The target is a TfoX N-terminal domain-containing protein from Rhodobacterales.

Target sequence: MAYDDGMAAQLRDDLGDLEGLREVKMFGGLCFMWRGNMLCGAHGQNGGGGLMRVGKDWHARALSLPGVRPMAMTGRSMTGFVDLDETAMGDDTVRAAALAMAKEFVGALPAK

Starting nanobody, numbered sequentially along the chain: EVQLVESGGGLVQPGGSLTLSCAASGFTSYILEMAWYRQAPGKKRELVAGILSNGLTDRADSVKGRFTISRDNAKNSVYLQMNSLRAEDTAVYYCAAMVLDGDWGTLNLYWGQGTLVTVSS

Here is the predicted structure of the unmutated complex.
Amino acid sequence: MAYDDGMAAQLRDDLGDLEGLREVKMFGGLCFMWRGNMLCGAHGQNGGGGLMRVGKDWHARALSLPGVRPMAMTGRSMTGFVDLDETAMGDDTVRAAALAMAKEFVGALPAK
Amino acid sequence: EVQLVESGGGLVQPGGSLTLSCAASGFTSYILEMAWYRQAPGKKRELVAGILSNGLTDRADSVKGRFTISRDNAKNSVYLQMNSLRAEDTAVYYCAAMVLDGDWGTLNLYWGQGTLVTVSS
């Protein structure tokens, strides 16, 4: 049930300067909440991964990136959510692109 | 909107037992994880026990062998059975839920109000 500490550490480093970011640790994952909205997380379910909330407009483009797949945590495809596998999380270019999409979408949401 | 309602806190002697309950209500379609946290005076809130959507459970090392989490899926409720309580278990216990809300694509973290557990002679 543990999430990958390396994926969590990578996300923490990538997001270290973002104001209003809060980490919430759960046994199924480490969640990064930005201004009260889910931004991304590292999880260990269904083979593990980096969940990213890219939003409806980025959804298809995010899925075109290598190692990016529909939300694997539940086994369901959820529009606006994508999951980066171990290869994608280890690829600085793919991970940065997905995070940029997520920041643009979540950053435009009303704070909670 | 999901609401979490906690109950079962109170005063108990060392070695005693309590059962905490947390009921989730509202228009939810899927709960990824429900978990119990606790916060003792002057300390950060810490994760105590959790149960995943697939039924797997886990708990912090400090409570292994003493605390058990369980779930009633029909009621969207979780229970924390706390046995062999110690003074260091004194804290406000909070229920939390990571939920996919029912309009497809909102993933939110919800918290309960907290319930006080005091373990003292």
């Amino acid at each position: 049930m543990a999430y990958d500490d390396g994926m969590a550490a990578q996300l923490r480093d990538d997001l270290g300067d973002l104001e209003g970011l809060r980490e919430v640790k759960m046994f199924g994952g480490l969640c990064f909440m930005w201004r009260g909205n889910m931004l991304c997380g590292a999880h260990g379910q269904n083979g593990g991964g980096g969940l990213m909330r890219v939003g409806k407009d980025w959804h298809a483009r995010a899925l075109s990136l290598p190692g990016v797949r529909p939300m694997a945590m539940t086994g369901r495809s959820m529009t606006g959510f994508v999951d980066l596998d171990e290869t994608a999380m280890g690829d600085d270019t793919v991970r940065a692109a997905a995070l940029a999409m997520a920041k643009e979408f979540v950053g435009a949401l009303p704070a909670k | 909107e999901v609401q979490l309602v906690e109950s079962g806190g109170g005063l108990v002697q060392p070695g005693g037992s309590l059962t905490l309950s947390c009921a989730a209500s509202g228009f939810t379609s899927y709960i990824l994880e429900m978990a119990w946290y606790r916060q003792a005076p002057g300390k950060k809130r810490e994760l105590v026990a959790g149960i995943l959507s697939n039924g797997l459970t886990d708990r912090a090392d400090s409570v292994k062998g003493r605390f058990t989490i369980s779930r009633d899926n029909a009621k969207n409720s979780v229970y924390l059975q706390m046995n062999s309580l110690r003074a260091e278990d004194t804290a406000v216990y909070y229920c939390a839920a990571m939920v996919l809300d029912g309009d497809w694509g909102t993933l939110n973290l919800y918290w309960g109000q907290g319930t006080l557990v005091t373990v003292s002679s």

Every structure and outcome here is computed by a structure prediction model, and none has been tested experimentally.

What happens if the binder's CDR2 loop takes Asp58 to Tyr and Arg59 to Tyr? Asp58 rests against target Phe27, which Arg59 only grazes.

Prediction: The pair is expected to hurt. The candidate has no reliable modelled placement, so contacts cannot explain the loss.

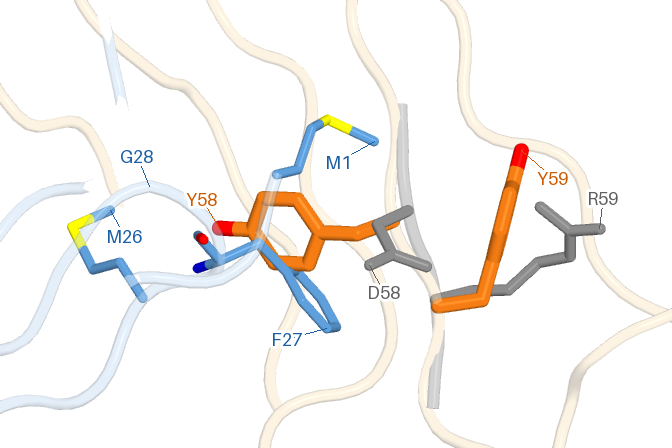
Asp58 to Tyr and Arg59 to Tyr, overlaid on the earlier pose near target Phe27, with old side chains gray, new ones orange and target residues blue. Each close-up shows one of several predicted models, with close polar atoms joined by dashes; the description keeps to bonds found in a majority of the models.

What about Glu33 to Ala in CDR1, with Leu56 to Arg in CDR2? Glu33 lies against target Met26 and Phe27 and hydrogen bonds to the backbone of Phe27 and Gly28. Leu56 touches target Met1.

Prediction: A large predicted loss, with no dependable pose. Removing Glu33's contacts may contribute, but so may the new charge at 56.

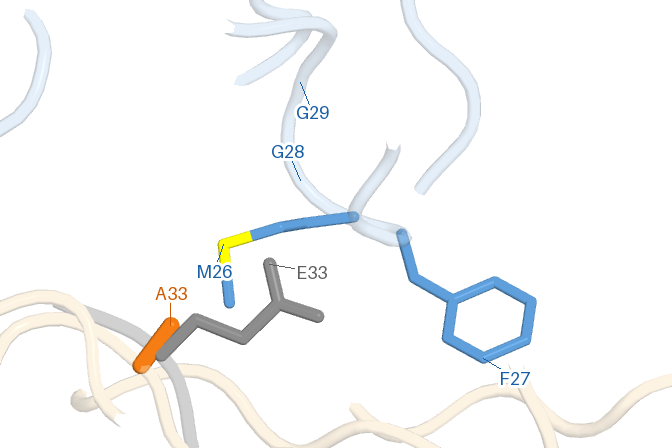
Glu33 to Ala, overlaid on the earlier pose beside target Met26, Phe27 and Gly28.

Does Leu107 to Ile matter? This CDR3 leucine sits against target Met38 and Phe81.

Prediction: Essentially no change, so leucine stays. Isoleucine keeps both partners and also reaches target Met71 and Met78, suggesting that this greasy patch accepts either shape.

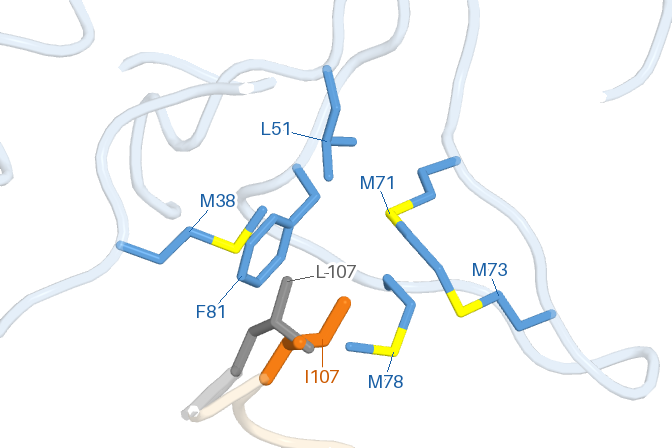
Leu107 to Ile among target Met38, Met71, Met78 and Phe81.

How does CDR3 respond to Met98 to Ala with Asn108 to Trp? Met98 contacts target Met26 and Cys31, while Asn108 hydrogen bonds to target Lys112.

Prediction: These edits are expected to hurt badly, and no convincing pose emerges. Lost hydrophobic packing, a bulky ring replacing a polar contact, or both could be responsible.

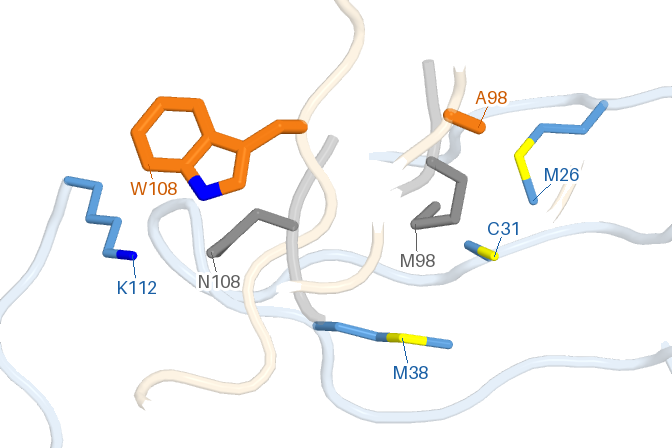
Met98 to Ala and Asn108 to Trp, with target Met26, Cys31 and Lys112.

What comes of Tyr30 to Ser with Arg59 to Leu? Tyr30, in CDR1, leans on target Thr74, and Arg59 brushes target Phe27.

Prediction: The result is a predicted loss, with an uncertain pose. Serine may be too small to replace the ring, though neither edit is tested alone.

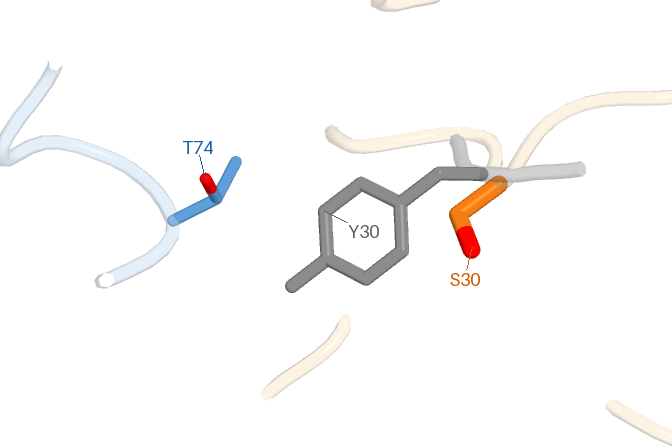
Tyr30 to Ser, overlaid on the earlier pose beside target Thr74.

And Glu33 to Ile with Arg59 to Val? Glu33 holds the target's Met26 to Gly28 stretch through packing and hydrogen bonds, while Arg59 hardly reaches it.

Prediction: About level, and the start remains the running best. Ile33 touches only target Met26, and Val59 makes no lasting contact. The pose shifts: binder Leu52 and Asn54 meet target Thr74, and binder Tyr30 leaves it for target Arg76. Binder Leu47 and Leu109 lose target Met26 and Val24, respectively. The new contacts may offset those lost.

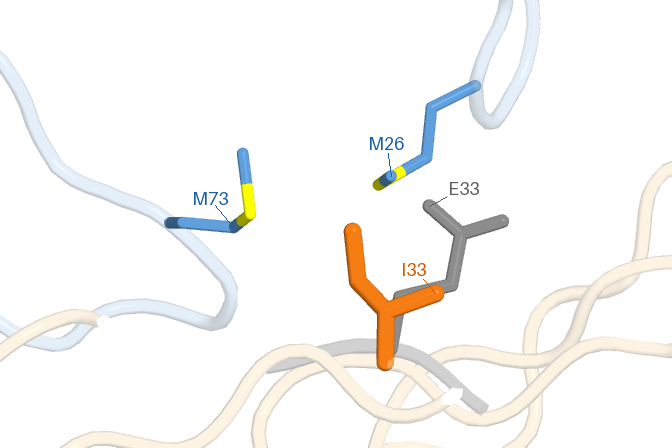
Glu33 to Ile near target Met26 and Met73, with the old binder overlaid on the new pose.

Where do Glu33 to Pro and Trp104 to Asp lead? Glu33 bonds to the target backbone at Phe27 and Gly28, whereas Trp104, in CDR3, has no consistent partner.

Prediction: To a predicted loss, without a trustworthy pose. Proline cannot make glutamate's hydrogen bonds and may distort the binder's backbone, but Asp104 could also contribute.

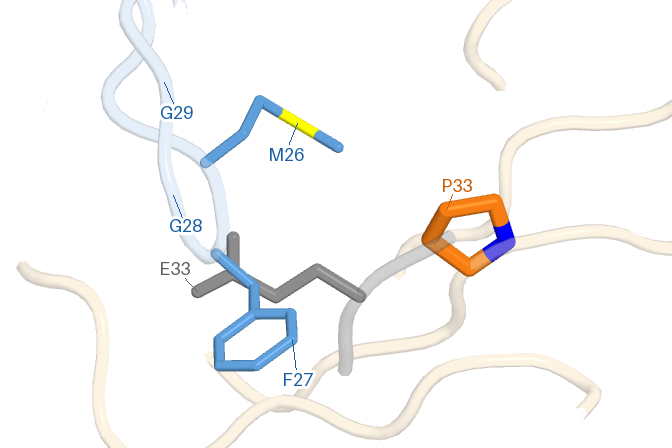
Glu33 to Pro beside target Met26, Phe27 and Gly28.

What do Asp58 to Asn and Thr106 to Asp do together? Asp58 contacts target Phe27, and Thr106, in CDR3, skims target Arg53, Phe81 and Lys112.

Prediction: They are expected to help, and this candidate becomes the running best. Asn58 still rests on Phe27, while Asp106 forms a salt bridge with Arg53. That charge pairing is a plausible reason, although the two edits arrive together.

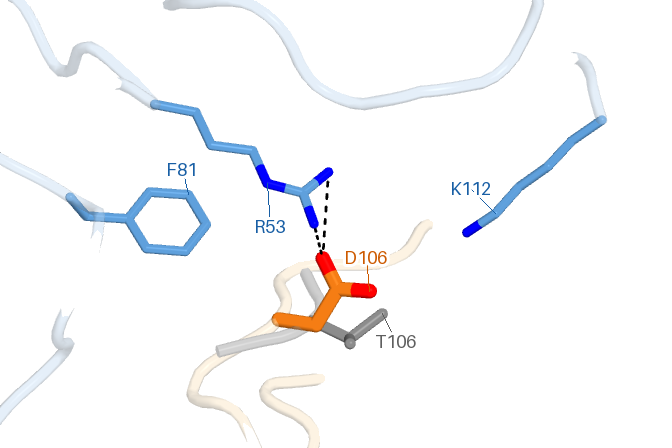
Thr106 to Asp with target Arg53, Phe81 and Lys112.

How does Asp106 to Trp compare? The aspartate it replaces pairs with target Arg53.

Prediction: A predicted loss. Tryptophan lies against Arg53 without a salt bridge, and binder Asn108 loses its hydrogen bond to target Lys112. This basic patch seems to prefer negative charge to bulk.

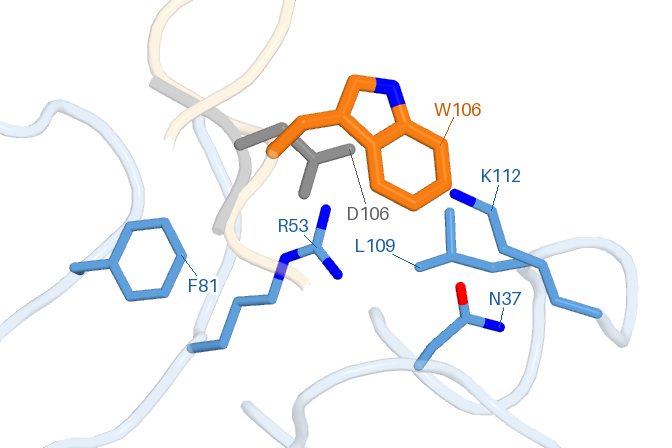
Asp106 to Trp near target Arg53, Phe81 and Lys112.

What is the effect of Leu52 to Phe? This CDR2 leucine makes only glancing contact with target Phe27 and Gly28.

Prediction: The edit is expected to hurt severely, leaving no reliable pose. Perhaps a rigid ring cannot fit so close to the target loop.

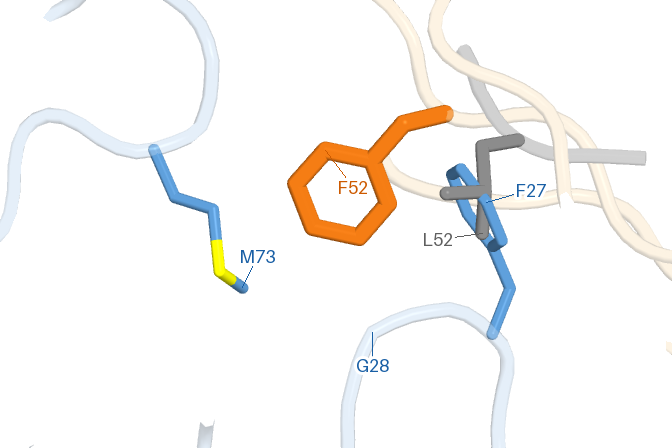
Leu52 to Phe with target Phe27, Gly28 and Met73.

Does Leu32 to Ile make a difference? Leu32, in CDR1, rests on target Met73.

Prediction: No appreciable change, and the edit is not kept. Ile32 holds the same contact, and binder Tyr30 picks up target Arg76. Either hydrophobic isomer appears adequate.

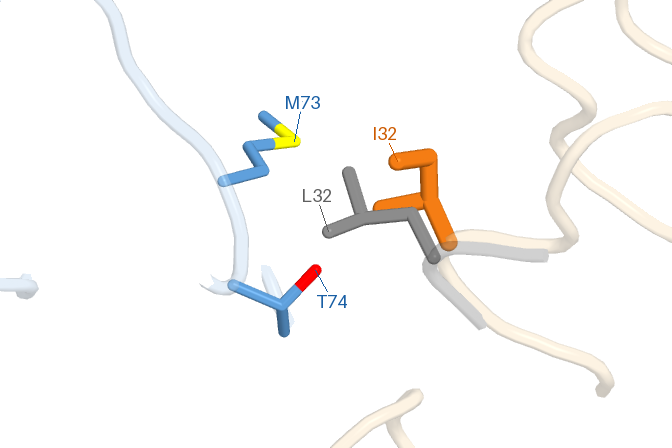
Leu32 to Ile beside target Met73 and Thr74.

What about Tyr30 to Arg with Arg59 to Tyr? Tyr30 sits on target Thr74, and Arg59 is at the fringe of target Phe27.

Prediction: This combination is expected to hurt. Arg30 lands near target Arg76, Tyr59 finds no stable partner, and binder Met98 loses target Cys31. Charge repulsion may play a part, as may removal of the ring, which the Ser30 candidate also lacks. Both candidates alter position 59 too, so the cause stays open.

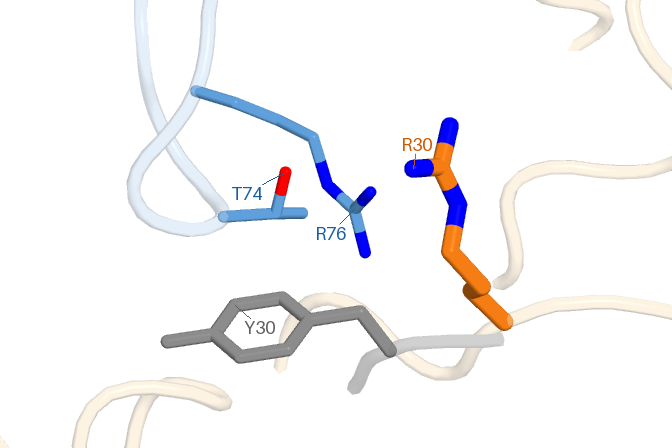
Tyr30 to Arg with target Thr74 and Arg76.

How does Glu33 to Pro fare alone? In the running best, Glu33 still contacts target Met26 and Phe27 and bonds to the backbone of Phe27 and Gly28.

Prediction: The predicted loss is large, and the pose is unresolved. Since the Ile33 candidate gives up those hydrogen bonds and stays level, proline's constraint on the backbone is probably part of the cost.

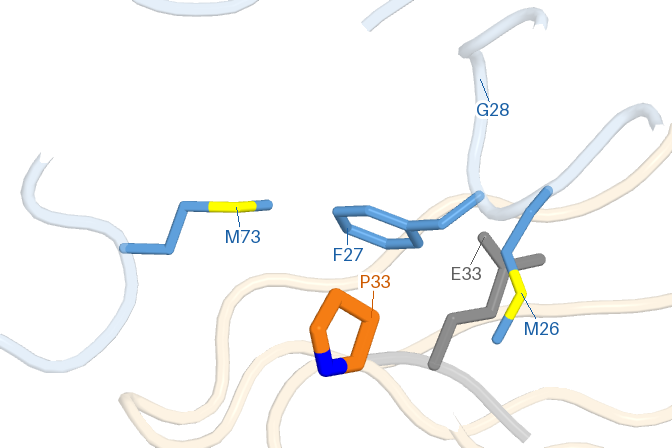
Glu33 to Pro near target Met26, Phe27, Gly28 and Met73.

What follows from Gly105 to Asp? In the running best, this CDR3 glycine only brushes target Thr79 and Phe81.

Prediction: A large predicted gain makes this the running best. Asp105 forms a backbone hydrogen bond to target Arg53, as glycine does in the starting design, and binder Tyr30 and Trp104 both gain contact with target Met73. Replacing flexible glycine may settle the loop into a shape that suits the target.

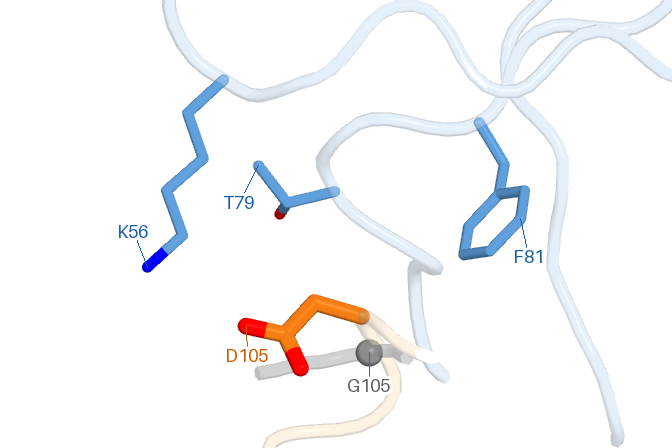
Gly105 to Asp with target Lys56, Thr79 and Phe81.

What happens with Asn58 to Asp and Leu107 to Ile? Asn58 touches target Phe27, while Leu107 lies against target Met38 and Phe81.

Prediction: The pair is expected to help, and both edits enter the running best. Each position keeps its partners. Binder Leu52 now meets target Gly28, binder Leu100 meets target Met73, and binder Trp104 hydrogen bonds to target Thr79, backbone to backbone. Binder Leu109 loses target Met26. A subtle repacking may explain the gain, but neither edit can take the credit: Ile107 alone is neutral in the starting design.

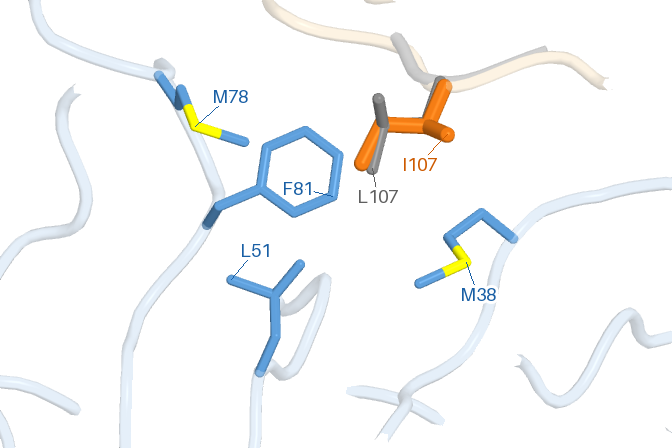
Leu107 to Ile among target Met38, Leu51, Met78 and Phe81.

How does Gly50 to Leu turn out? This CDR2 glycine lightly touches target Phe27.

Prediction: It is expected to hurt greatly, and no credible pose results. The absence of a side chain may be what leaves room for the target's ring.

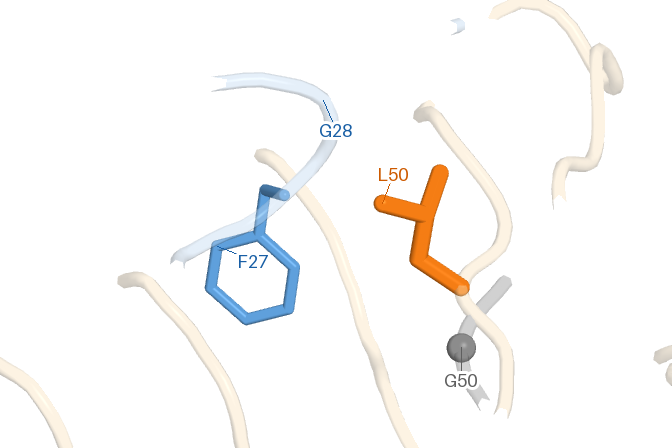
Gly50 to Leu beside target Phe27 and Gly28.

The best design overall carries Gly105 to Asp, Thr106 to Asp and Leu107 to Ile, with position 58 back at its original Asp. It is a large predicted gain over the start, and its interface is modelled with confidence.

Its sequence: EVQLVESGGGLVQPGGSLTLSCAASGFTSYILEMAWYRQAPGKKRELVAGILSNGLTDRADSVKGRFTISRDNAKNSVYLQMNSLRAEDTAVYYCAAMVLDGDWDDINLYWGQGTLVTVSS

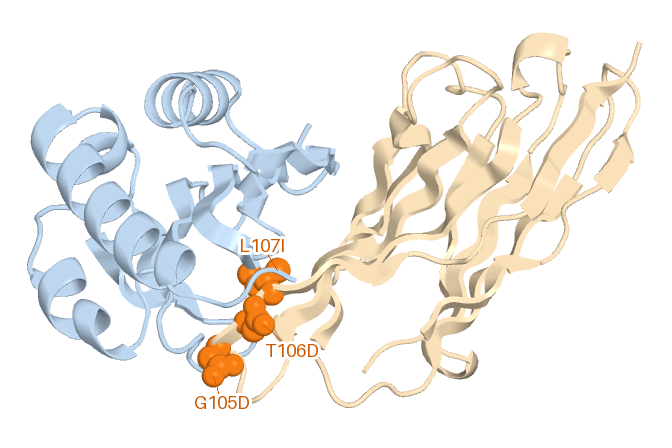
The whole final complex, with the target pale blue, the binder pale orange and the side chains that differ from the start as orange spheres.

The predictions favor a binder that covers the target's methionine-rich surface with hydrophobic side chains and offers negative charge to its basic patch. In CDR3, that means Asp106 pairing with target Arg53 and Lys112, Asn108 hydrogen bonding to that lysine, and Asp rather than Gly at 105. Beside them, aliphatic Ile107 covers target Met38 and Phe81. Binder Tyr30, Leu32, Leu100 and Trp104 gather around target Met73.

Around target Val24 to Cys31, the favored design packs with Leu47, Leu52, Asp58, Met98 and Leu109, while its Glu33 and Tyr37 hydrogen bond to the target backbone. Several of these positions are never varied, so their roles rest on modelled contacts alone.

The predictions argue most clearly against added bulk at binder positions 50 and 52, proline at 33 and tryptophan at 106. On the weaker evidence of paired edits, they also discourage giving up Tyr30 or Met98, or placing positive charge beside target Arg76.